# Side-chain requirements for a nanobody against archaeal SRP19

An isoleucine on a helix of the archaeal signal recognition particle 19 kDa protein (SRP19) sits at the heart of the site examined here, with charged residues on either side and a strand nearby. The binder is a nanobody. Its structures, and every effect on binding described below, are a prediction model's presumably reasonable estimates rather than measurements.

Target: MSSKKPTVIYPEYFDVRLKRSEGRKVPASEAVKSPNIDELSIILSKLGCDFSISESRHPSNWASSKGCLKVNAQFSKTQLLHKLGAGLKELRKTN

Starting nanobody: EVQLVESGGGLVQPGGSLRLSCAASGYTSSIFITGWYRQAPGKGREFVAAINSGGIILYADSVKGRFTISRDNSKNTVYLQMNSLRAEDTAVYYCAAQLRRDGNRMYWGQGTQVTVSS

Co-folded model of the target and the binder:
Amino acid sequence: MSSKKPTVIYPEYFDVRLKRSEGRKVPASEAVKSPNIDELSIILSKLGCDFSISESRHPSNWASSKGCLKVNAQFSKTQLLHKLGAGLKELRKTN
Amino acid sequence: EVQLVESGGGLVQPGGSLRLSCAASGYTSSIFITGWYRQAPGKGREFVAAINSGGIILYADSVKGRFTISRDNSKNTVYLQMNSLRAEDTAVYYCAAQLRRDGNRMYWGQGTQVTVSS
């Protein structure tokens, strides 16, 4: 197995209300208000990614953190972030 | 700890309909995504549709508008209504469940055959 270390994804990465210094990792155009684990999870299922949910908090925002996803993906973290951000925008349009 | 049983497959003519059921038993309270996947002979499994515990639904583009996923929580059962069936929909259809627990583990049913043939 070539990938042994899962990519850690926090919902805060996609939160349009956070500054980059507060943990946002995508541009505001790829972010939404109050992203959550459940939304990210179903997008990962569609992308065909194996993942698990972890109660580990975001290091920079641990007091308000909602846990994270540990993702075994075939693409880089940067690619995964943009796919998830785009997925969140599309999901909010249709649900 | 979770068992999934698919049913409802069969032989149907092009343009016909089938309703698949995925009945879950065991430790079902931890399921947060249930999905349908299919595998034609000699091909990999492909995503068809999924529903999460909050009611969010996604479809593969190839089935959007023809298939409808739904859930009956009182029966721990997820359904896939398949309308306007085509020959390319022929496959073994699998139900899969993702648990909220730590760990990379999906639970899979044994599959139900859907054959679309004139």
């Amino acid at each position: 197995m070539s990938s042994k270390k899962p990519t850690v994804i926090y919902p805060e990465y996609f939160d349009v209300r956070l500054k980059r210094s507060e943990g946002r990792k995508v541009p505001a155009s790829e972010a939404v208000k109050s992203p959550n684990i459940d939304e990210l999870s179903i997008i990962l299922s569609k992308l065909g990614c194996d993942f698990s949910i972890s109660e580990s908090r975001h290091p920079s925002n641990w007091a308000s953190s909602k846990g994270c996803l540990k993702v075994n993906a075939q693409f880089s973290k940067t690619q995964l972030l943009h796919k998830l951000g785009a997925g969140l925008k599309e999901l909010r349009k249709t649900n | 700890e979770v068992q999934l049983v698919e049913s409802g497959g069969g032989l149907v003519q092009p343009g016909g309909s089938l309703r698949l059921s995925c009945a879950a038993s065991g430790y079902t309270s931890s399921i947060f995504i249930t999905g349908w996947y299919r595998q034609a002979p000699g091909k990999g499994r492909e995503f068809v549709a999924a529903i999460n515990s909050g009611g969010i639904i996604l479809y593969a583009d190839s089935v959007k508008g023809r298939f409808t996923i739904s859930r009956d929580n009182s029966k721990n059962t997820v359904y896939l209504q398949m309308n306007s069936l085509r020959a390319e929909d022929t496959a073994v259809y699998y139900c899969a469940a993702q648990l909220r627990r730590d760990g990379n583990r999906m639970y899979w049913g044994q599959g139900t055959q859907v054959t679309v043939s004139s």

Numbering is sequential along each chain. Every swap is made in the nanobody, and each trial is compared with the best design so far, the current lead.

## Trial 1: F32Y and D102G

F32 in CDR1 rests against target S41 and I53, while D102 in CDR3 grazes target S52 and I53. By the model's reckoning, the double variant binds more strongly, and it becomes the current lead. Y32 keeps the ring's contacts and hydrogen-bonds to target D38 and S41, while G102 makes no lasting contact. The added hydroxyl plausibly helps, but neither swap is isolated.

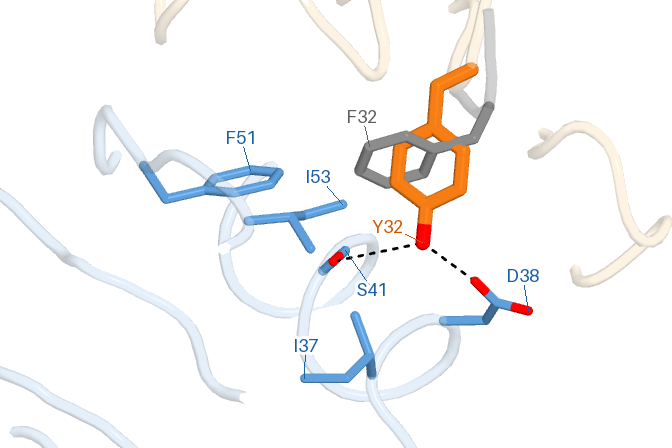
F32Y beside target D38, S41 and I53, with the old side chain gray, the new one orange and target residues blue. These views use one predicted model apiece and draw its polar contacts as dashes; a bond that most other predictions lack is treated as absent in the text.

## Trial 2: I33V

I33 in CDR1 lies against target S41. I would call I33V neutral for predicted binding, so the lead stands. Valine only brushes the target. Binder Y37 and N52 gain hydrogen bonds as Y32 and Y59 give some up, changes that may cancel.

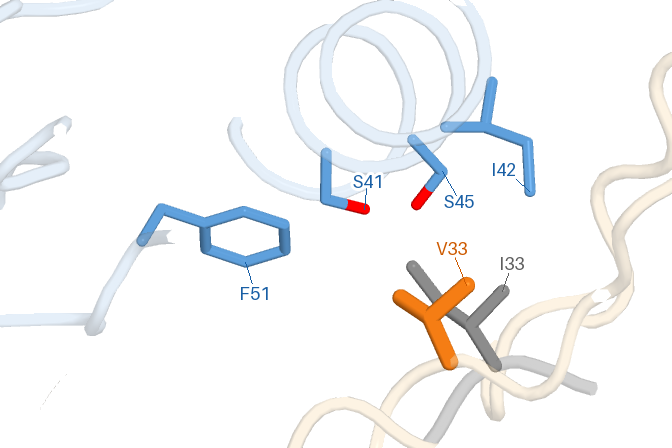
I33V with target S41, I42, S45 and F51.

## Trial 3: L58V

L58 in CDR2 contacts target I42, I43 and K46. In the computed run, L58V appears to boost binding and is carried forward. Valine retains target I42 and K46, and binder N52 replaces I56 against I42. A shorter hydrophobic side chain may let the loop settle better on the helix.

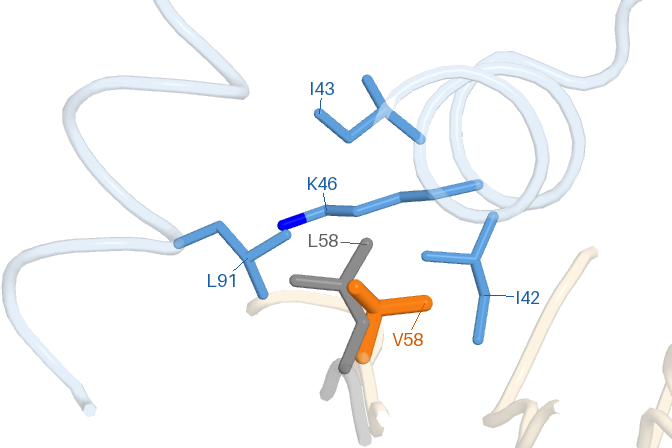
L58V with target I42, I43 and K46.

## Trial 4: I33V and N52D

I33 now touches target S41 and I42, while N52 in CDR2 meets I42 and hydrogen-bonds to the target's D38 backbone. The model suggests that the pair greatly diminishes binding. D52 brings negative charge near target D38, and salt bridges from binder R100 to D38 and binder D61 to target K46 disappear. Since I33V was tolerated earlier, suspicion falls on aspartate, whose short side chain may leave its charge little room to escape.

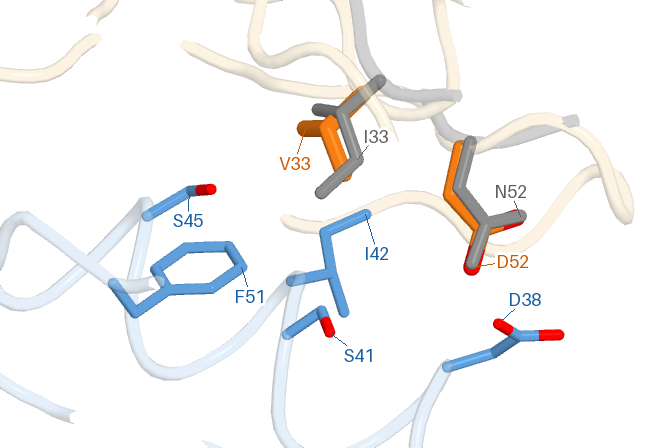
I33V and N52D with target D38, S41 and I42.

## Trial 5: N52E

N52, with its bond to the target's D38 backbone, is now swapped alone. The N52E variant is reckoned as good a binder as the current lead, which stays. Glutamate loses that bond and lies against D38 despite their like charges. Repulsion alone therefore cannot explain the previous trial; the longer side chain may accommodate it better.

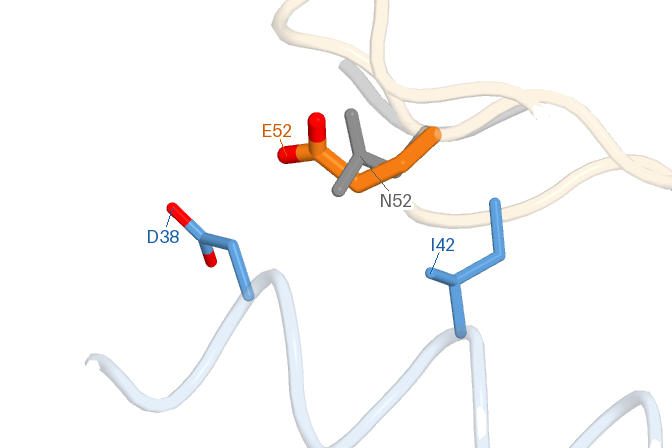
N52E with target D38 and I42.

## Trial 6: G102N

G102 has no persistent contact with the target. I would count G102N a predicted loss for binding. Asparagine skims target I53 and S54, and binder N52 loses its backbone bond to target D38. Glycine may permit a loop shape that larger residues disfavor.

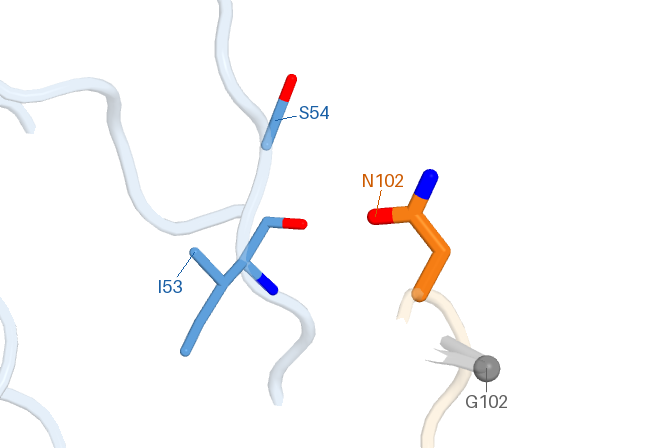
G102N with target I53 and S54.

## Trial 7: Y32Q

Y32 hydrogen-bonds to target D38 and S41 and lies against both, as well as I53. In the prediction, Y32Q appears to compromise binding. Glutamine keeps only the bond to D38, and binder N52 and Q98 lose their bonds to the target backbone. A polar group seems a poor substitute for the ring's broad surface.

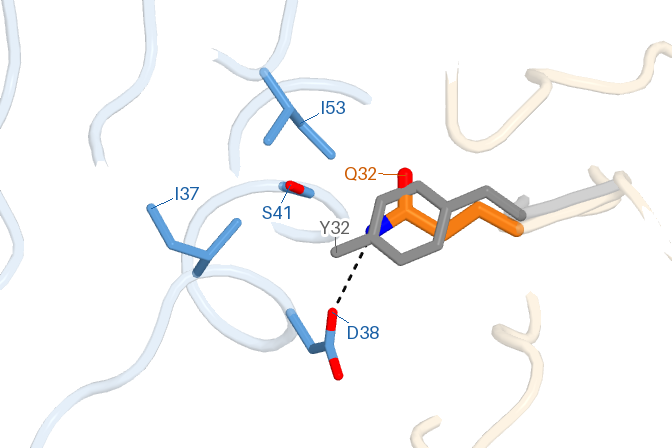
Y32Q with target D38, S41 and I53.

## Trial 8: N52P and I57H

N52 engages target D38 and I42, whereas its CDR2 neighbor I57 scarcely reaches target I42 and L91. According to the model, these swaps likely diminish binding severely. No reliable bound arrangement emerges. Proline could distort the loop, but its effect cannot be separated from histidine's.

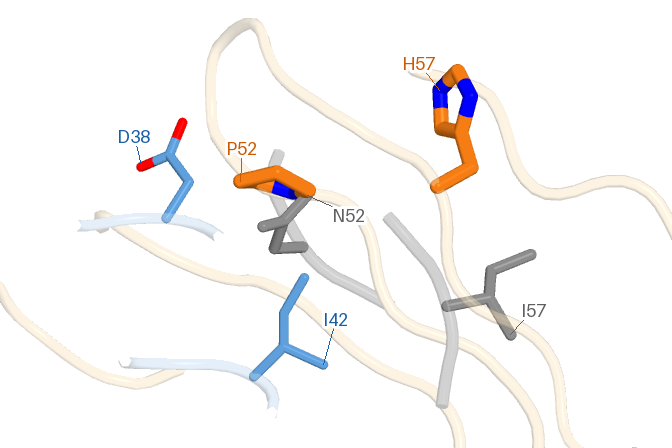
N52P and I57H with target D38 and I42.

## Trial 9: Y32R and N52K

Y32 and N52 both hydrogen-bond to target D38. By the model's estimate, this variant is a far weaker binder than the current lead. The model cannot place it with confidence, so contacts offer no explanation. Evidently, adding positive charge near an acidic residue does not guarantee a favorable prediction.

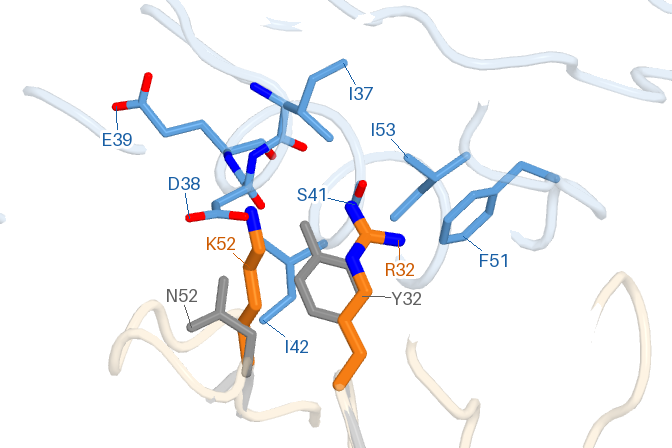
Y32R and N52K, overlaid on the current lead's pose, with target D38, E39 and I42.

## Trial 10: Y32H and I56M

Y32 spans target D38, S41 and I53, and I56 in CDR2 contacts target D38, E39 and L91. I would rate the pair neutral for modelled binding, leaving the lead unchanged. H32 rests on D38 without tyrosine's hydrogen bonds, and M56 keeps E39 and L91. Retaining a ring and a hydrophobic chain may suffice, though the swaps could also offset each other.

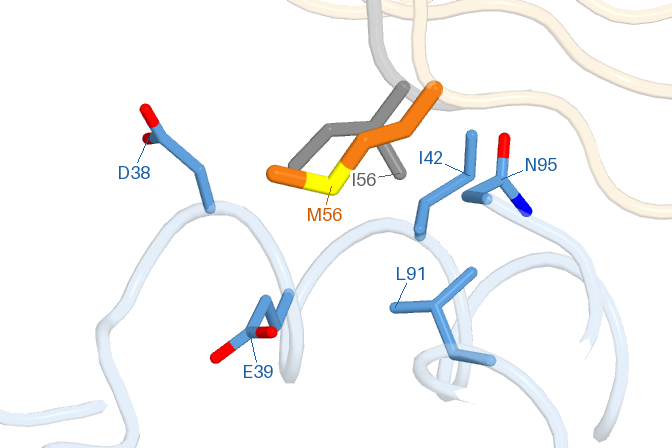
I56M with target D38, E39 and L91.

## Trial 11: I33V and I56K

I33 sits on target S41 and I42, and I56 on target D38, E39 and L91. The computation points to sharply compromised binding. V33 makes only glancing contact, while K56 moves to target I42 and forms no salt bridge with the nearby acids. Lysine is the likelier cause, given valine's earlier neutrality, perhaps because it trades hydrophobic contact for an unpaired charge.

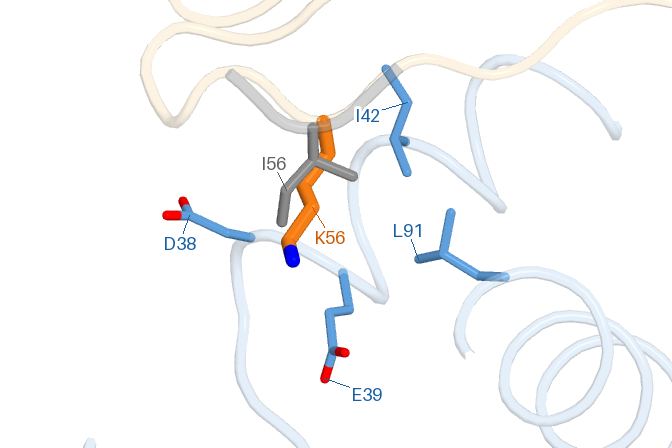
I56K with target D38, E39, I42 and L91.

## Trial 12: I51V and N52F

I51 in CDR2 just reaches target I42, and N52 contacts both I42 and the target's D38 backbone. The model indicates that binding likely falls steeply. F52 presses on target D38, S41 and I42, V51 has no stable contact, and the nanobody shifts, drawing binder A50 off I42. The ring may be too bulky, although it is not tested alone.

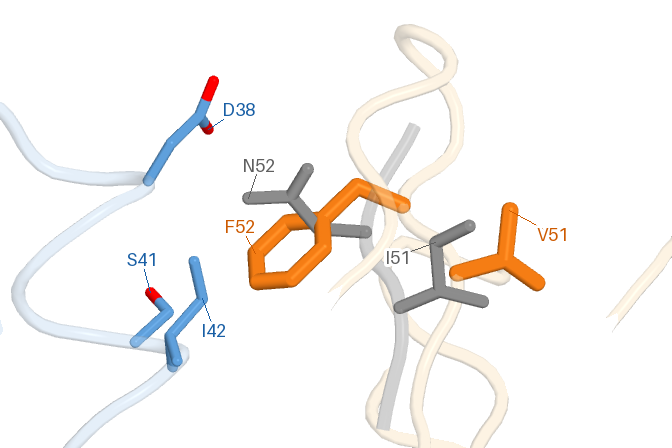
N52F and I51V with target D38, S41 and I42.

## Trial 13: A50V

A50 in CDR2 lies directly against target I42. By the model's reckoning, A50V binds far more weakly than the current lead. Valine still touches I42, but binder F47 loses target S45, and binder N52 and I56 lose their contacts with target D38. The extra methyl groups probably crowd a close fit and displace the neighbors.

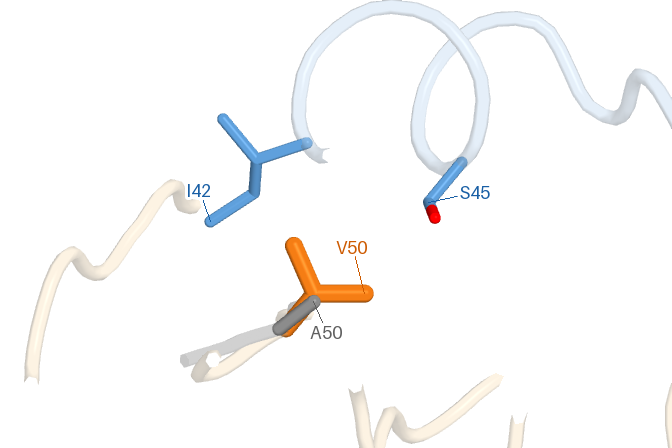
A50V with target I42 and S45.

## Trial 14: Y32W

Y32 covers target D38, S41 and I53. I would call Y32W a tie in predicted binding, and tyrosine is retained. Tryptophan keeps a hydrogen bond to D38, lacks the one to S41, and extends to target I37 and F51. The position seems to accept a larger ring without profiting from it.

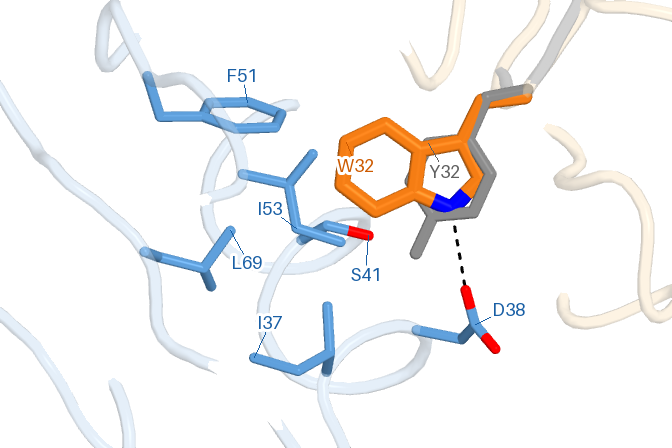
Y32W with target I37, D38, S41, F51 and I53.

## Trial 15: I33K

I33 nestles against target S41 and I42. In the computed run, I33K appears to damage binding badly. Lysine keeps I42 and hydrogen-bonds to target S45, but binder N52 loses its hold on target D38 and I42. The new bond probably cannot repay the cost of placing a long, charged side chain inside the interface.

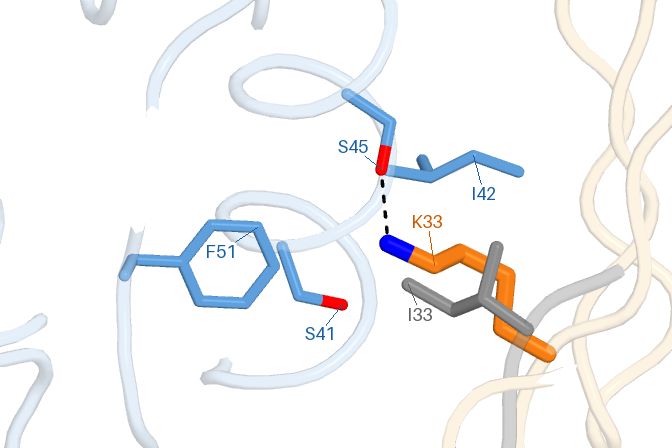
I33K with target S41, I42 and S45.

## Trial 16: V58S and R100Y

V58 contacts target I42 and K46, while R100 in CDR3 forms a salt bridge with target D38 and leans on target I53. From the model's output, the pair likely diminishes binding. S58 keeps only I42, and Y100 finds no consistent partner. Either the reduced hydrophobic contact or the missing salt bridge could be responsible.

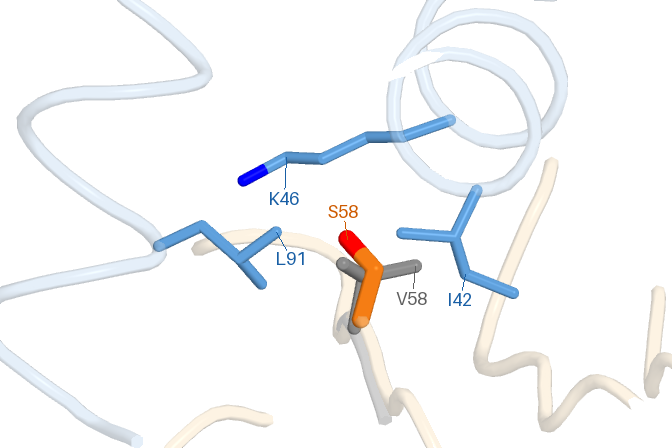
V58S with target I42 and K46.

## Trial 17: I33L and Q98N

I33 touches target S41 and I42, and Q98 in CDR3 rests on target F51 and hydrogen-bonds to its backbone. The model reckons this variant a weaker binder than the current lead. L33 keeps only I42, N98 hardly reaches F51, and binder Y32 loses its hydrogen bonds. Asparagine may be too short, or leucine's different branching may disturb the adjacent tyrosine.

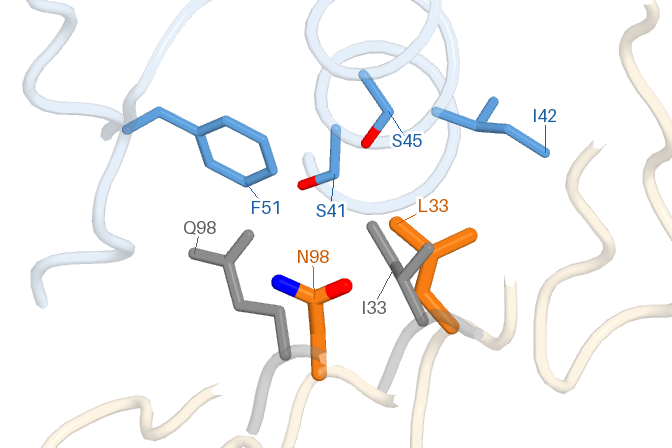
I33L and Q98N with target S41, I42 and F51.

## Trial 18: R100V

R100, which pairs with target D38 and contacts target I53, is swapped alone. I would class R100V as a loss for predicted binding. Valine, like tyrosine before it, makes no sustained contact, suggesting that arginine's reach and charge matter here.

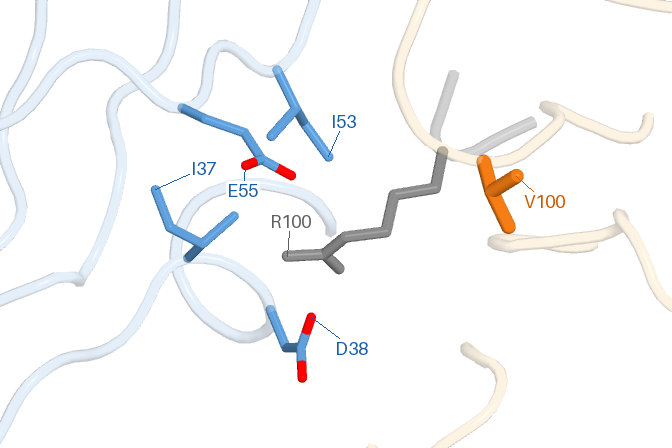
R100V with target D38 and I53.

## Trial 19: Q98K

Q98 lies along target F51 and bonds to its backbone. In the prediction, Q98K appears neutral and is not adopted. Lysine preserves both interactions, so a long side chain ending in a hydrogen-bond donor may be all that is needed.

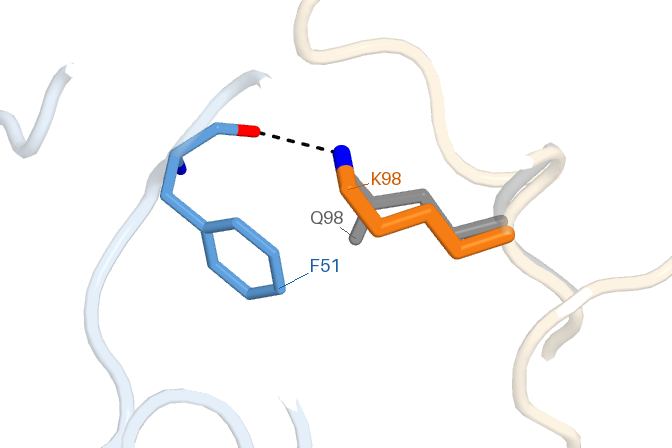
Q98K with target F51.

## What the target favors

The best design is the lead from trial 3, carrying F32Y, L58V and D102G. It has a confidently modelled interface and is predicted to bind far better than the starting nanobody.

Final nanobody: EVQLVESGGGLVQPGGSLRLSCAASGYTSSIYITGWYRQAPGKGREFVAAINSGGIIVYADSVKGRFTISRDNSKNTVYLQMNSLRAEDTAVYYCAAQLRRGGNRMYWGQGTQVTVSS

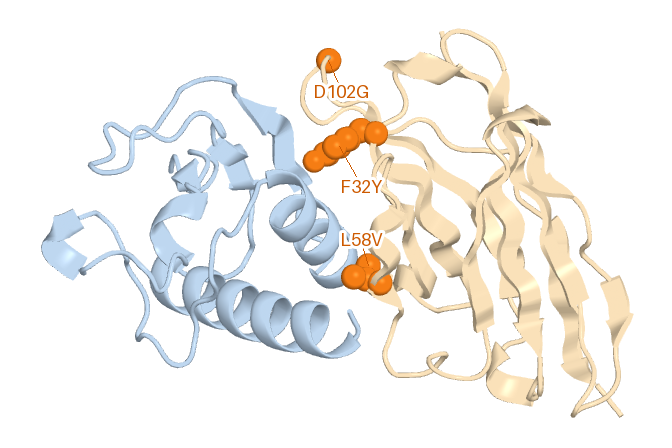
The final complex, with the target pale blue, the nanobody pale orange and the changed side chains as orange spheres.

Around target I42, the predictions favor compact hydrophobic residues on the binder: alanine at 50, isoleucine or valine at 33, and valine at 58. Beside target D38, they favor an aromatic ring at binder position 32, arginine at 100, asparagine or glutamate at 52, and a hydrophobic residue at 56. Binder position 98 suits a long donor that reaches the target's F51 backbone, and 102 suits glycine. The untested binder residues F47, Y59 and D61 hold target K46, while binder K64 and N104 meet target E90 and D50, respectively.

The predictions argue against added bulk at binder position 50, lysine at 33, and removal of the ring at 32 or the arginine at 100. Less certainly, because these swaps come only in pairs, they disfavor lysine at 56 and aspartate, proline, lysine or phenylalanine at 52.